# Designing a minibinder against an Emmerichvirinae phage protein

The target is a phage protein from Emmerichvirinae, possibly a single domain of it.

Target sequence: MKIKYVNYNYIPVDFHGICLIVPYKFKDGWVAMNDGGTVFAFINRPHSSLGYWLDDKPGFDTETIATVETDIPWCDTIVRVMK

Starting minibinder: NRYAGRFSKEEAEEIAKILANASKKLLKSVASLVREIRRLERAGEKANGAIQKLGLVVAKAHDDGELSEKDARLLMRAIFDADVEILAHALRLN

The predicted pose of the binder on its target:
């Protein structure tokens, strides 16, 4: 058994009952799923267009987190990383 | 076949038609960002920022009336749910 060093590199997020791991830089940010089932993390609260979550604010940053299969409509999926 | 995965051959050909009919400004923006994404990915660097910018370009083109909703959504699928290589291939056909 190995003991891994744990720091603030990653944060667990409860994404509609699914635990996703997001980089710490998104701690005050958002997670949302696009129409195709791809989940992204965002520094700023994204807006949606054409089934896709987008962030055009200055200093934006985003990262692909996972692909998810769910019955939840993509437009209802946005959650805060830290509640 | 370079269209393997989540896109049919017909959908890939439709992307090529969309880009062939695009304005010079739109085509230039798309080509520049696709090139940047490919460079970053080949270098093992994160391309998420450039991918986001490409999505914003497509959304703006739709808002400006340059792309139909159907065409814009097809490009978004290529950008966010597939591989920009589909776009790169379509650009070379033009």
């Amino acid at each position: 058994m190995k003991i891994k060093y744990v720091n603030y590199n990653y944060i667990p997020v409860d994404f509609h009952g699914i635990c996703l791991i997001v980089p710490y830089k998104f701690k005050d940010g958002w997670v949302a799923m696009n129409d195709g089932g791809t989940v992204f993390a965002f520094i700023n609260r994204p807006h949606s267009s054409l089934g896709y979550w987008l962030d055009d604010k200055p200093g934006f940053d985003t990262e692909t987190i996972a692909t998810v299969e769910t019955d939840i409509p993509w437009c209802d999926t946005i959650v805060r990383v830290m509640k | 076949n370079r269209y393997a995965g989540r896109f049919s051959k017909e959908e890939a050909e439709e992307i090529a038609k969309i880009l062939a009919n695009a304005s010079k400004k739109l085509l230039k923006s798309v080509a520049s960002l696709v090139r940047e994404i490919r460079r970053l990915e080949r270098a093992g660097e994160k391309a998420n920022g450039a991918i986001q910018k490409l999505g914003l370009v497509v959304a703006k083109a739709h808002d400006d009336g340059e792309l139909s909703e159907k065409d814009a959504r097809l490009l978004m699928r290529a950008i966010f749910d597939a591989d920009v290589e589909i776009l790169a291939h379509a650009l070379r056909l033009n």

Every structure here is predicted, and every binding outcome is computed from those structures rather than measured.

## The charged rim and aromatic patch

Q: Would the Lys46Arg/Leu56Tyr/Arg73Glu design be preferred over the starting binder for engaging the target?

A: No, it is predicted to bind far worse, and no reliable pose emerges. Originally, the binder's loop residue Lys46 pairs with target Glu63, Leu56 in helix 3 rests on target Leu54 and Asp56, and Arg73 in helix 4 pairs with target Asp35. Glu73 could repel that aspartate and Tyr56 could crowd its neighbours, but neither is tested alone.

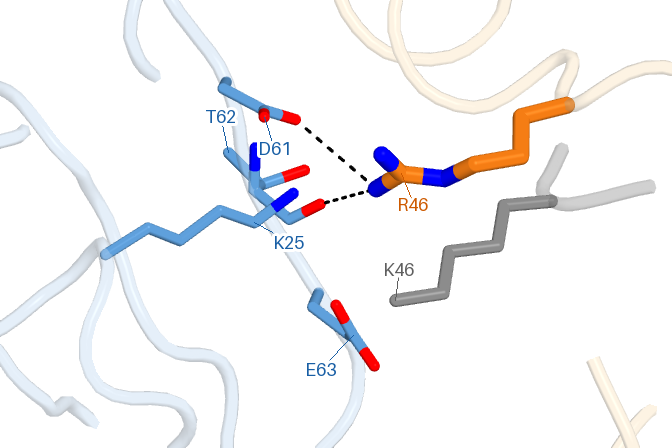
Lys46Arg near target Lys25 and Glu63, with the old side chain gray, the new one orange and target residues blue. Only one of the repeated predictions is pictured each time, with dashes for its possible hydrogen bonds; only those that persist from model to model count as bonds in the text.

Q: Does Asn1Gly/Gln52Asp/Met76Leu improve recognition of the target?

A: No, predicted recognition worsens. In helix 3, Gln52 lies against target Leu54, Phe60 and Thr62. The shorter Asp52 keeps only Phe60, while hydrogen bonding to the target's Asp55 backbone. Leu76 in helix 4 retains target Tyr52 and adds Leu50, and position 1 makes no lasting contact. A charge beside hydrophobic side chains may be the cost.

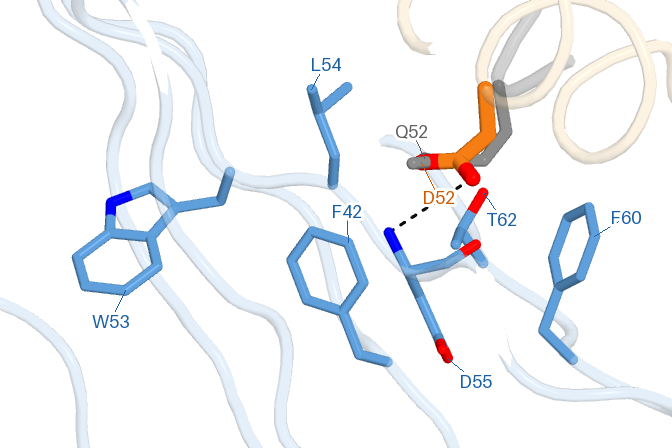
Gln52Asp with target Leu54, Asp55, Phe60 and Thr62.

Q: Does Arg6Glu/Gln52Arg/Phe80Ile make this a better binder?

A: No, a far worse one in the prediction, with no dependable placement on the target. The substitutions replace loop residue Arg6, which hydrogen bonds to the target's Gly36 backbone, along with Gln52 and helix 4's Phe80. That ring nestles against target Phe40, Tyr52 and Leu54, a patch isoleucine may be too short to cover.

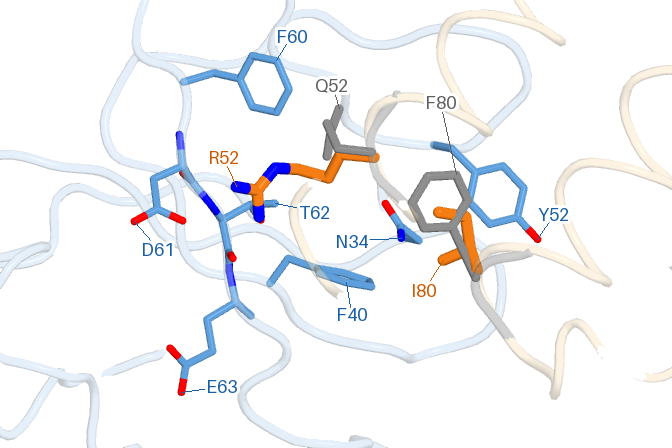
Gln52Arg/Phe80Ile laid onto the earlier design's pose, with target Phe40, Tyr52, Phe60 and Thr62.

Q: Would His62Phe/Arg73Met/Phe80Met outcompete the running best?

A: No, it is expected to lose. Phe62 in helix 3 and Met73 both stay against target Leu50, but methionine cannot keep arginine's salt bridge or backbone hydrogen bond. Met80 holds target Tyr52 while letting go of Phe40 and Leu54. A flexible chain may fill this patch less well than a ring.

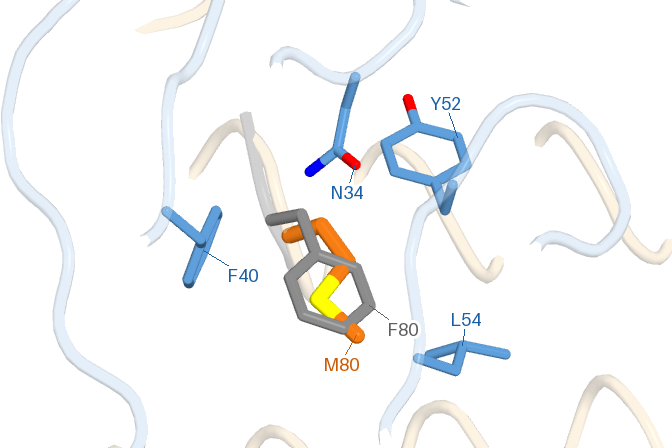
Phe80Met with target Phe40, Tyr52 and Leu54.

Q: Would Asn48Leu/Gln52Met/Phe80Tyr be preferred over the running best?

A: No, the running best is predicted to bind far better. In helix 3, Leu48 reaches target Phe40 but gives up asparagine's hydrogen bond to Thr64, and Met52 adds target Phe42. Tyr80 loses target Phe40, and the binder's Arg73 and Asp81 shed hydrogen bonds. The added hydrophobic contact apparently cannot repay these losses.

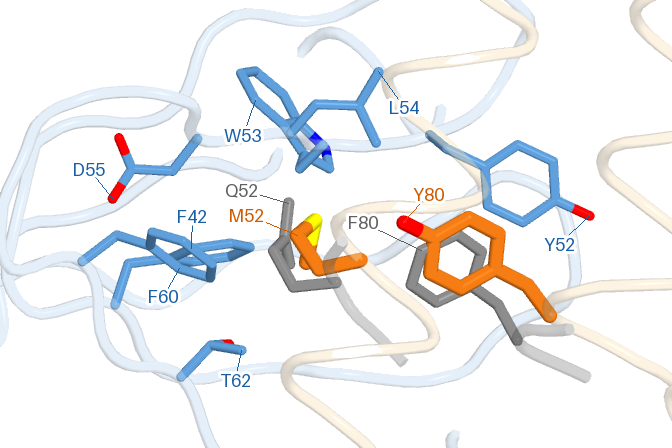
Gln52Met/Phe80Tyr with target Phe42, Tyr52, Leu54 and Phe60.

## Helix 3 and its neighbours

Q: Does Leu56Val improve recognition of the target?

A: Yes, predicted recognition improves, and this becomes the running best. Valine touches the same target residues, Leu54 and Asp56. The binder's Gln52 trades contact with Leu54 for a hydrogen bond to the target's Asp55 backbone, while its Asp81 loses a bond to target Thr38. The smaller side chain may let helix 3 settle more comfortably.

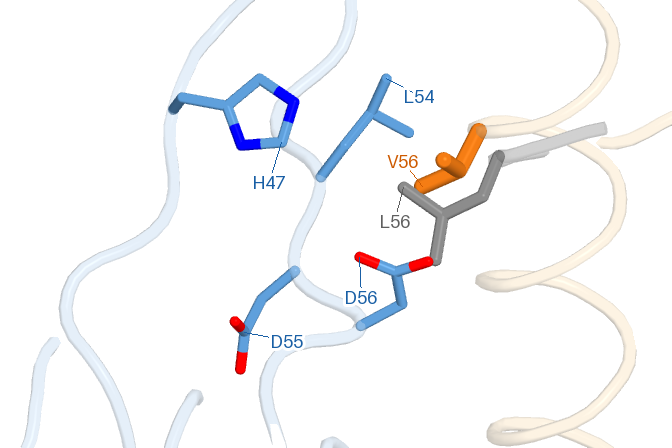
Leu56Val with target Leu54, Asp55 and Asp56.

Q: Does Lys46Glu/His62Val/Arg77Gln make this a better binder?

A: No, the model makes it a worse one. Glu46 escapes the like charge of target Lys25 but forfeits the salt bridge to Glu63, which it might now repel. Val62 only grazes target Leu50, and position 77 in helix 4 remains marginal to target Tyr52. The binder's Arg73 also loses its salt bridge, so no single cause stands out.

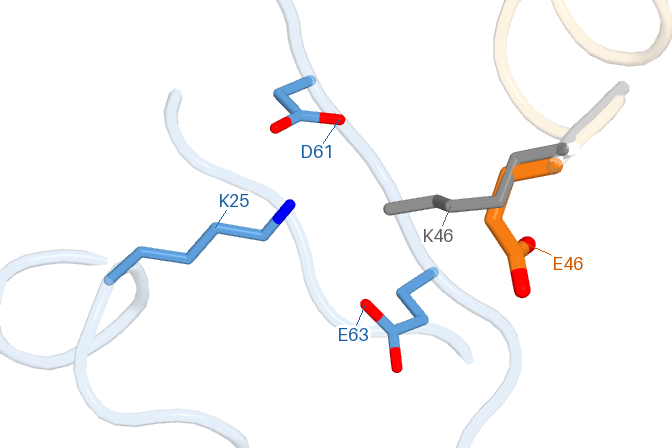
Lys46Glu with target Lys25, Asp61 and Glu63.

Q: Would Gln52Lys/Lys53Leu/Ala72Val outcompete the running best?

A: No, it is expected to lose by a wide margin. Lys52 hydrogen bonds to the target backbone at Asp55, Lys57 and Phe60, and Val72 in helix 4 presses on target Leu50. However, Leu53 abandons lysine's contact with target Phe60, and the binder shifts, with Phe80 leaving target Tyr52. New hydrogen bonds seem a poor exchange for the earlier fit.

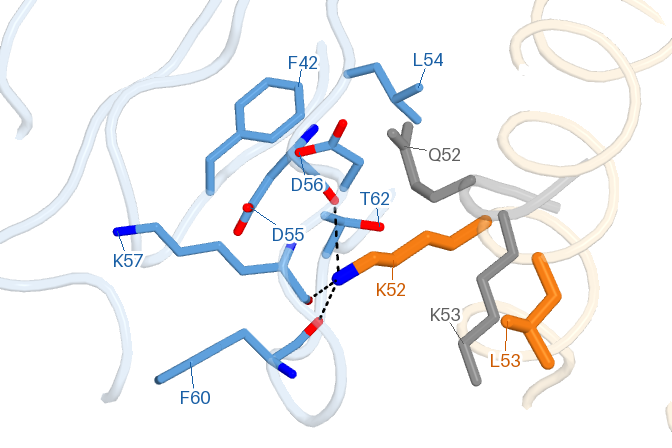
Gln52Lys/Lys53Leu with target Asp55, Lys57 and Phe60.

Q: Would Tyr3Asn/Arg6Ile/Asn48Asp be preferred over the running best?

A: Yes, it is predicted to bind better, and all three substitutions carry forward. Loop positions 3 and 6 have no steady contact before or after. Asn48 rests only on target Thr62 in the previous design, whereas Asp48 also meets Glu63 and hydrogen bonds to Thr64. The binder's Gln52 gains a bond to the target's Trp53 backbone.

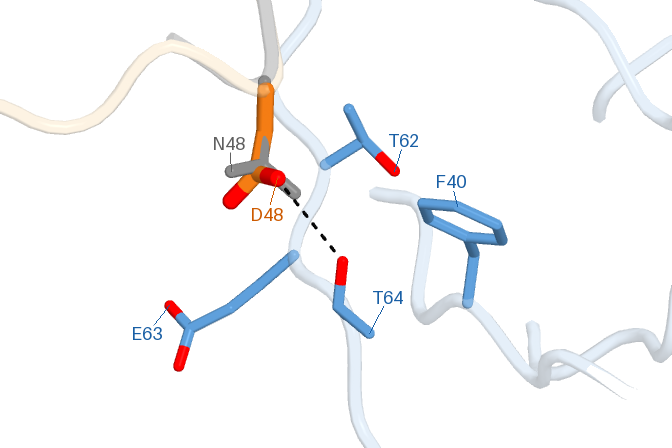
Asn48Asp with target Thr62, Glu63 and Thr64.

Q: Does reverting with Asp48Asn improve recognition of the target?

A: No, computed recognition worsens. Asparagine merely brushes target Thr62, Glu63 and Thr64, without the hydrogen bond. This isolates a benefit of Asp48, perhaps because a carboxylate accepts that bond more strongly than an amide, even beside an acidic target residue.

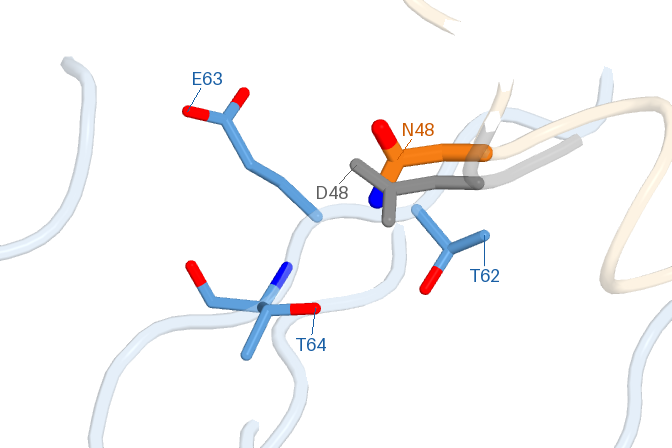
Asp48Asn with target Thr62, Glu63 and Thr64.

## Helix 2 and the face of helix 3

Q: Does Ser32Lys make this a better binder?

A: No, it is predicted to be about the same. Neither side chain at this helix 2 position engages the target, so the added charge has no partner there. Ser32 stays.

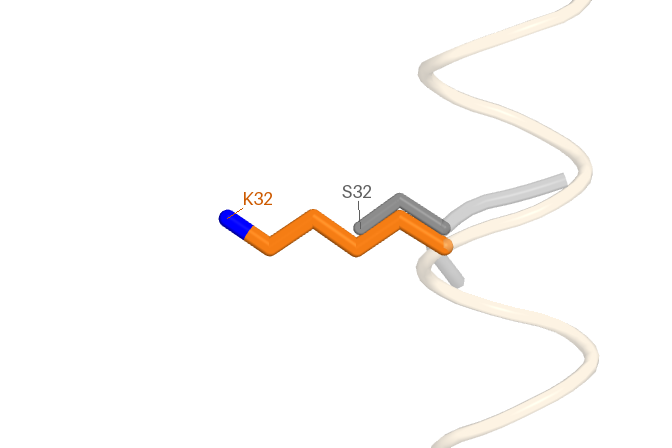
Ser32Lys, with no target residue close enough to draw.

Q: Would Gly55Ile outcompete the running best?

A: No, it is expected to fall far behind. Gly55 in helix 3 just skims target Leu54. Isoleucine makes fuller contact, but the binder's Phe80 loses Leu54 and its Gln52 loses the bonds to the target's Trp53 and Asp55 backbone. The side chain probably acts as a wedge.

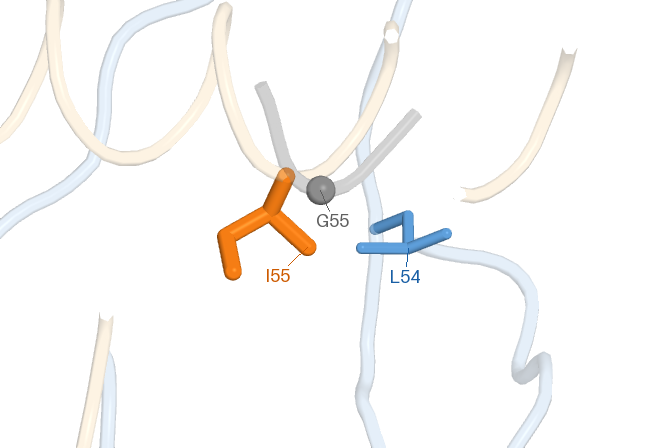
Gly55Ile with target Leu54.

Q: Would Asn1Gly/Asp48Lys/Asp81Ser be preferred over the running best?

A: No, predicted binding is far weaker. Gly1 drops the contact Asn1 now has with target Gly36. Lys48 still bonds to target Thr64 but leaves Thr62 and Glu63. In helix 4, Ser81 loses aspartate's packing and hydrogen bond with target Tyr52, and Phe80 slips off target Phe40. Both helices seem to lose grip.

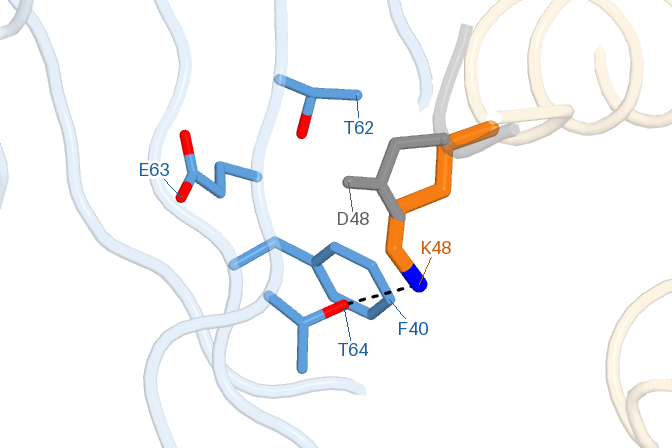
Asp48Lys with target Thr62, Glu63 and Thr64.

Q: Does Gly49Arg/Gln52Arg/Asp81Trp improve recognition of the target?

A: No, modelled recognition worsens sharply. Arg49 in helix 3 reaches target Phe60 and Asp61. Arg52 spreads over target Phe40, Phe42, Leu54 and Phe60 but loses glutamine's backbone bonds. Trp81 still bonds to target Tyr52, while the binder's Phe80 loses Phe40. Despite the broader contact, burying a charge among hydrophobic residues may be costly.

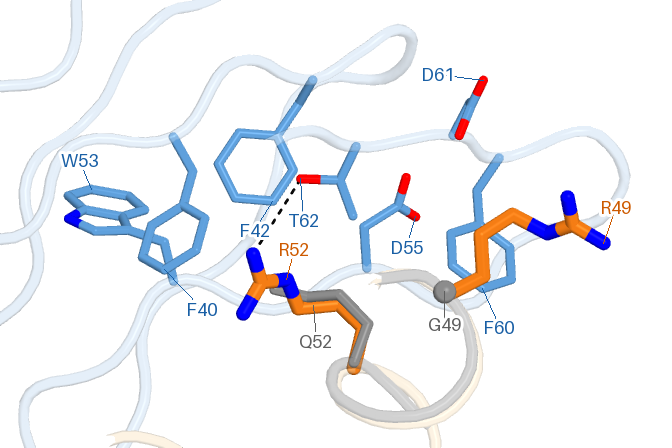
Gly49Arg/Gln52Arg with target Phe40, Phe42, Phe60 and Asp61.

Q: Does Ala31Ser make this a better binder?

A: No, the prediction is essentially unchanged. This helix 2 position makes no lasting target contact with or without a hydroxyl, and Ala31 stays.

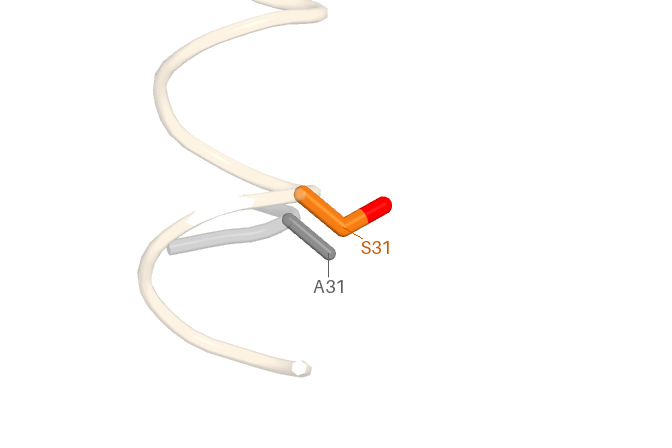
Ala31Ser, with no target residue near enough to show.

## Around the target's Glu63, Leu54 and Leu50

Q: Would Lys46Asn/Ala72Gly/His89Lys outcompete the running best?

A: Yes, the prediction suggests it would, and it takes over as the running best. Neutral Asn46 gives up the salt bridge to target Glu63 but avoids the like charge of Lys25. Gly72 still grazes target Leu50, and position 89 in helix 5 stays out of contact. The binder's Met76 gains target Leu50, and its Gln52 trades the Asp55 bond for contact with Leu54. Less repulsion or a closer fit could explain the gain.

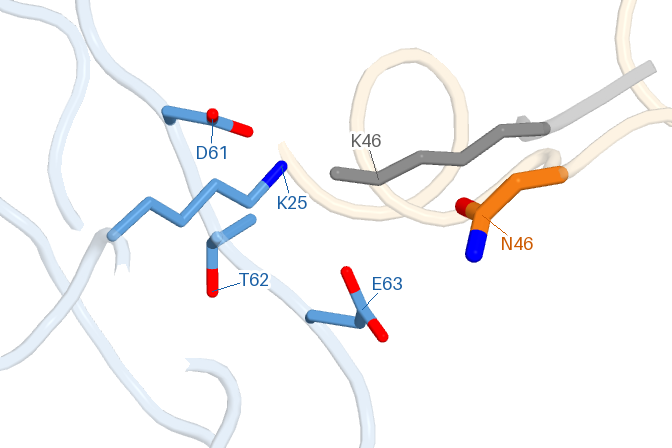
Lys46Asn with target Lys25 and Glu63.

Q: Would Gly55Tyr be preferred over the running best?

A: No, it is predicted to bind far worse. The ring lies against target Leu54, while the binder's Asp48 loses contact with target Glu63 and its hydrogen bonds to Thr64. As with isoleucine, bulk here appears to pry helix 3 away from other partners.

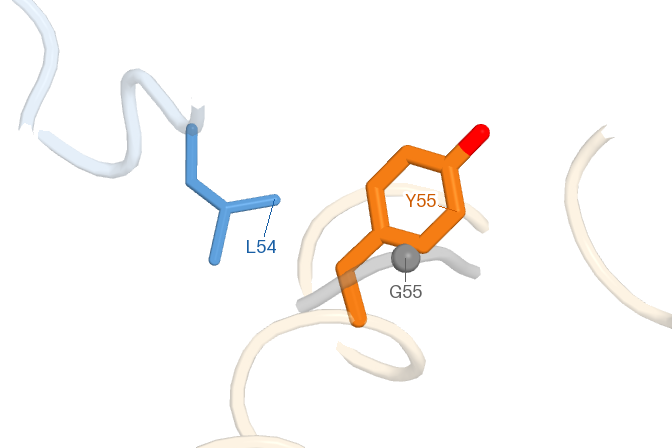
Gly55Tyr with target Leu54.

Q: Does Arg73Lys improve recognition of the target?

A: No, predicted recognition is about the same, so Arg73 stays. Lysine remains against target Leu50 but loses the salt bridge to Asp35, and the binder's Glu69 leaves Leu50. That bridge seems dispensable here, which cautions against blaming its loss for earlier outcomes.

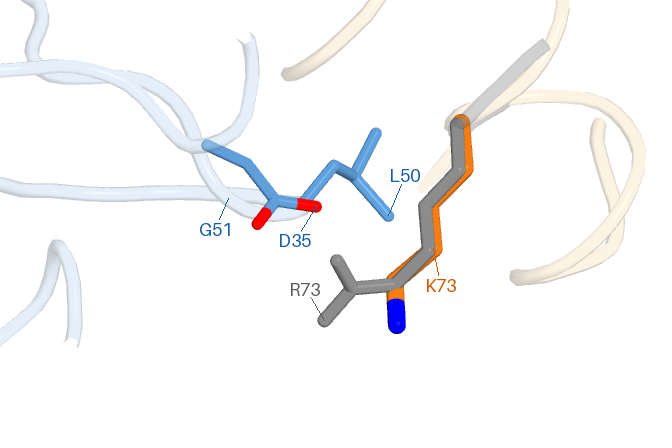
Arg73Lys with target Asp35, Leu50 and Gly51.

Q: Does Asp48His/His62Ile/Met76Leu make this a better binder?

A: No, the model makes it a far worse one. His48 keeps a hydrogen bond to target Thr64 but loses the one to its backbone. Ile62 stays on target Leu50, whereas Leu76 keeps only Tyr52. The binder's Gln52 leaves target Leu54 and Phe60, though it bonds to Asp55 again. The damage may be shared across both helices.

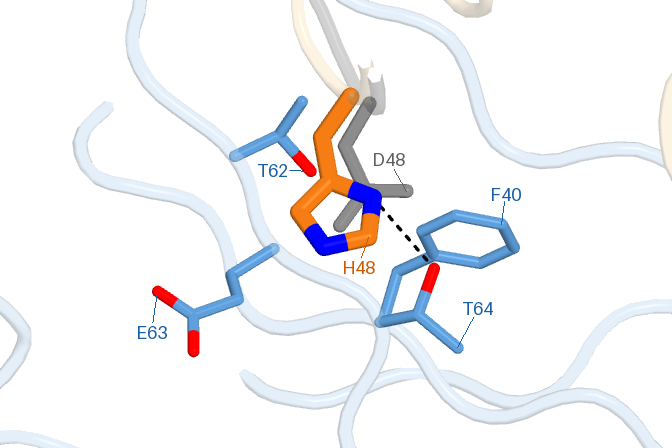
Asp48His with target Thr62, Glu63 and Thr64.

## The whole interface

The best design carries Tyr3Asn/Arg6Ile/Lys46Asn/Asn48Asp/Leu56Val/Ala72Gly/His89Lys. It is predicted to bind far better than the starting binder, with a confidently modelled interface.

Final sequence: NRNAGIFSKEEAEEIAKILANASKKLLKSVASLVREIRRLERAGENADGAIQKLGVVVAKAHDDGELSEKDGRLLMRAIFDADVEILAKALRLN

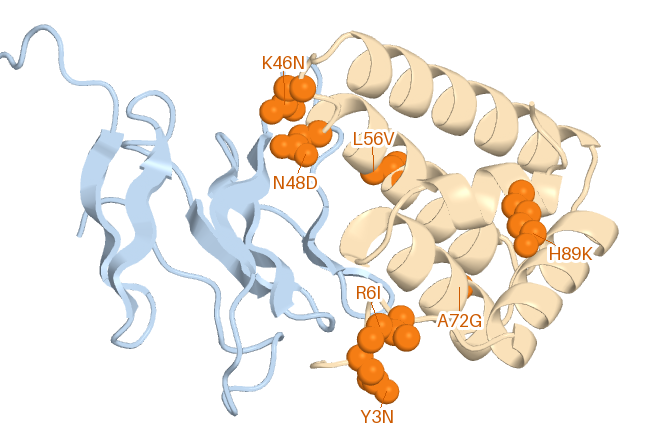
The final complex, with the target pale blue, the binder pale orange and side chains that differ from the start as orange spheres.

Along binder helix 3, the predictions favor aspartate at 48 for hydrogen bonding to target Thr64, glycine at 55 to leave room for target Leu54, and compact valine at 56 beside target Asp56. Single substitutions support each choice. Neutral Gln52 lies across target Leu54, Phe60 and Thr62, with Lys53 also on Phe60 and Lys60 paired with target Asp56.

Along helix 4, they favor aromatic Phe80 on target Phe40, Tyr52 and Leu54, flexible Met76 across Leu50 and Tyr52, and Asp81 hydrogen bonding to Thr38 and Tyr52. These preferences are less certain, because each position changes only alongside others. Arginine or lysine serves at 73 against target Leu50, and the helix 2 substitutions make little difference.

The predictions argue most clearly against bulk at binder position 55. More tentatively, they disfavor a charge at 52, replacing Phe80, and any added contact that displaces the hydrogen bonds and aromatic packing already in place.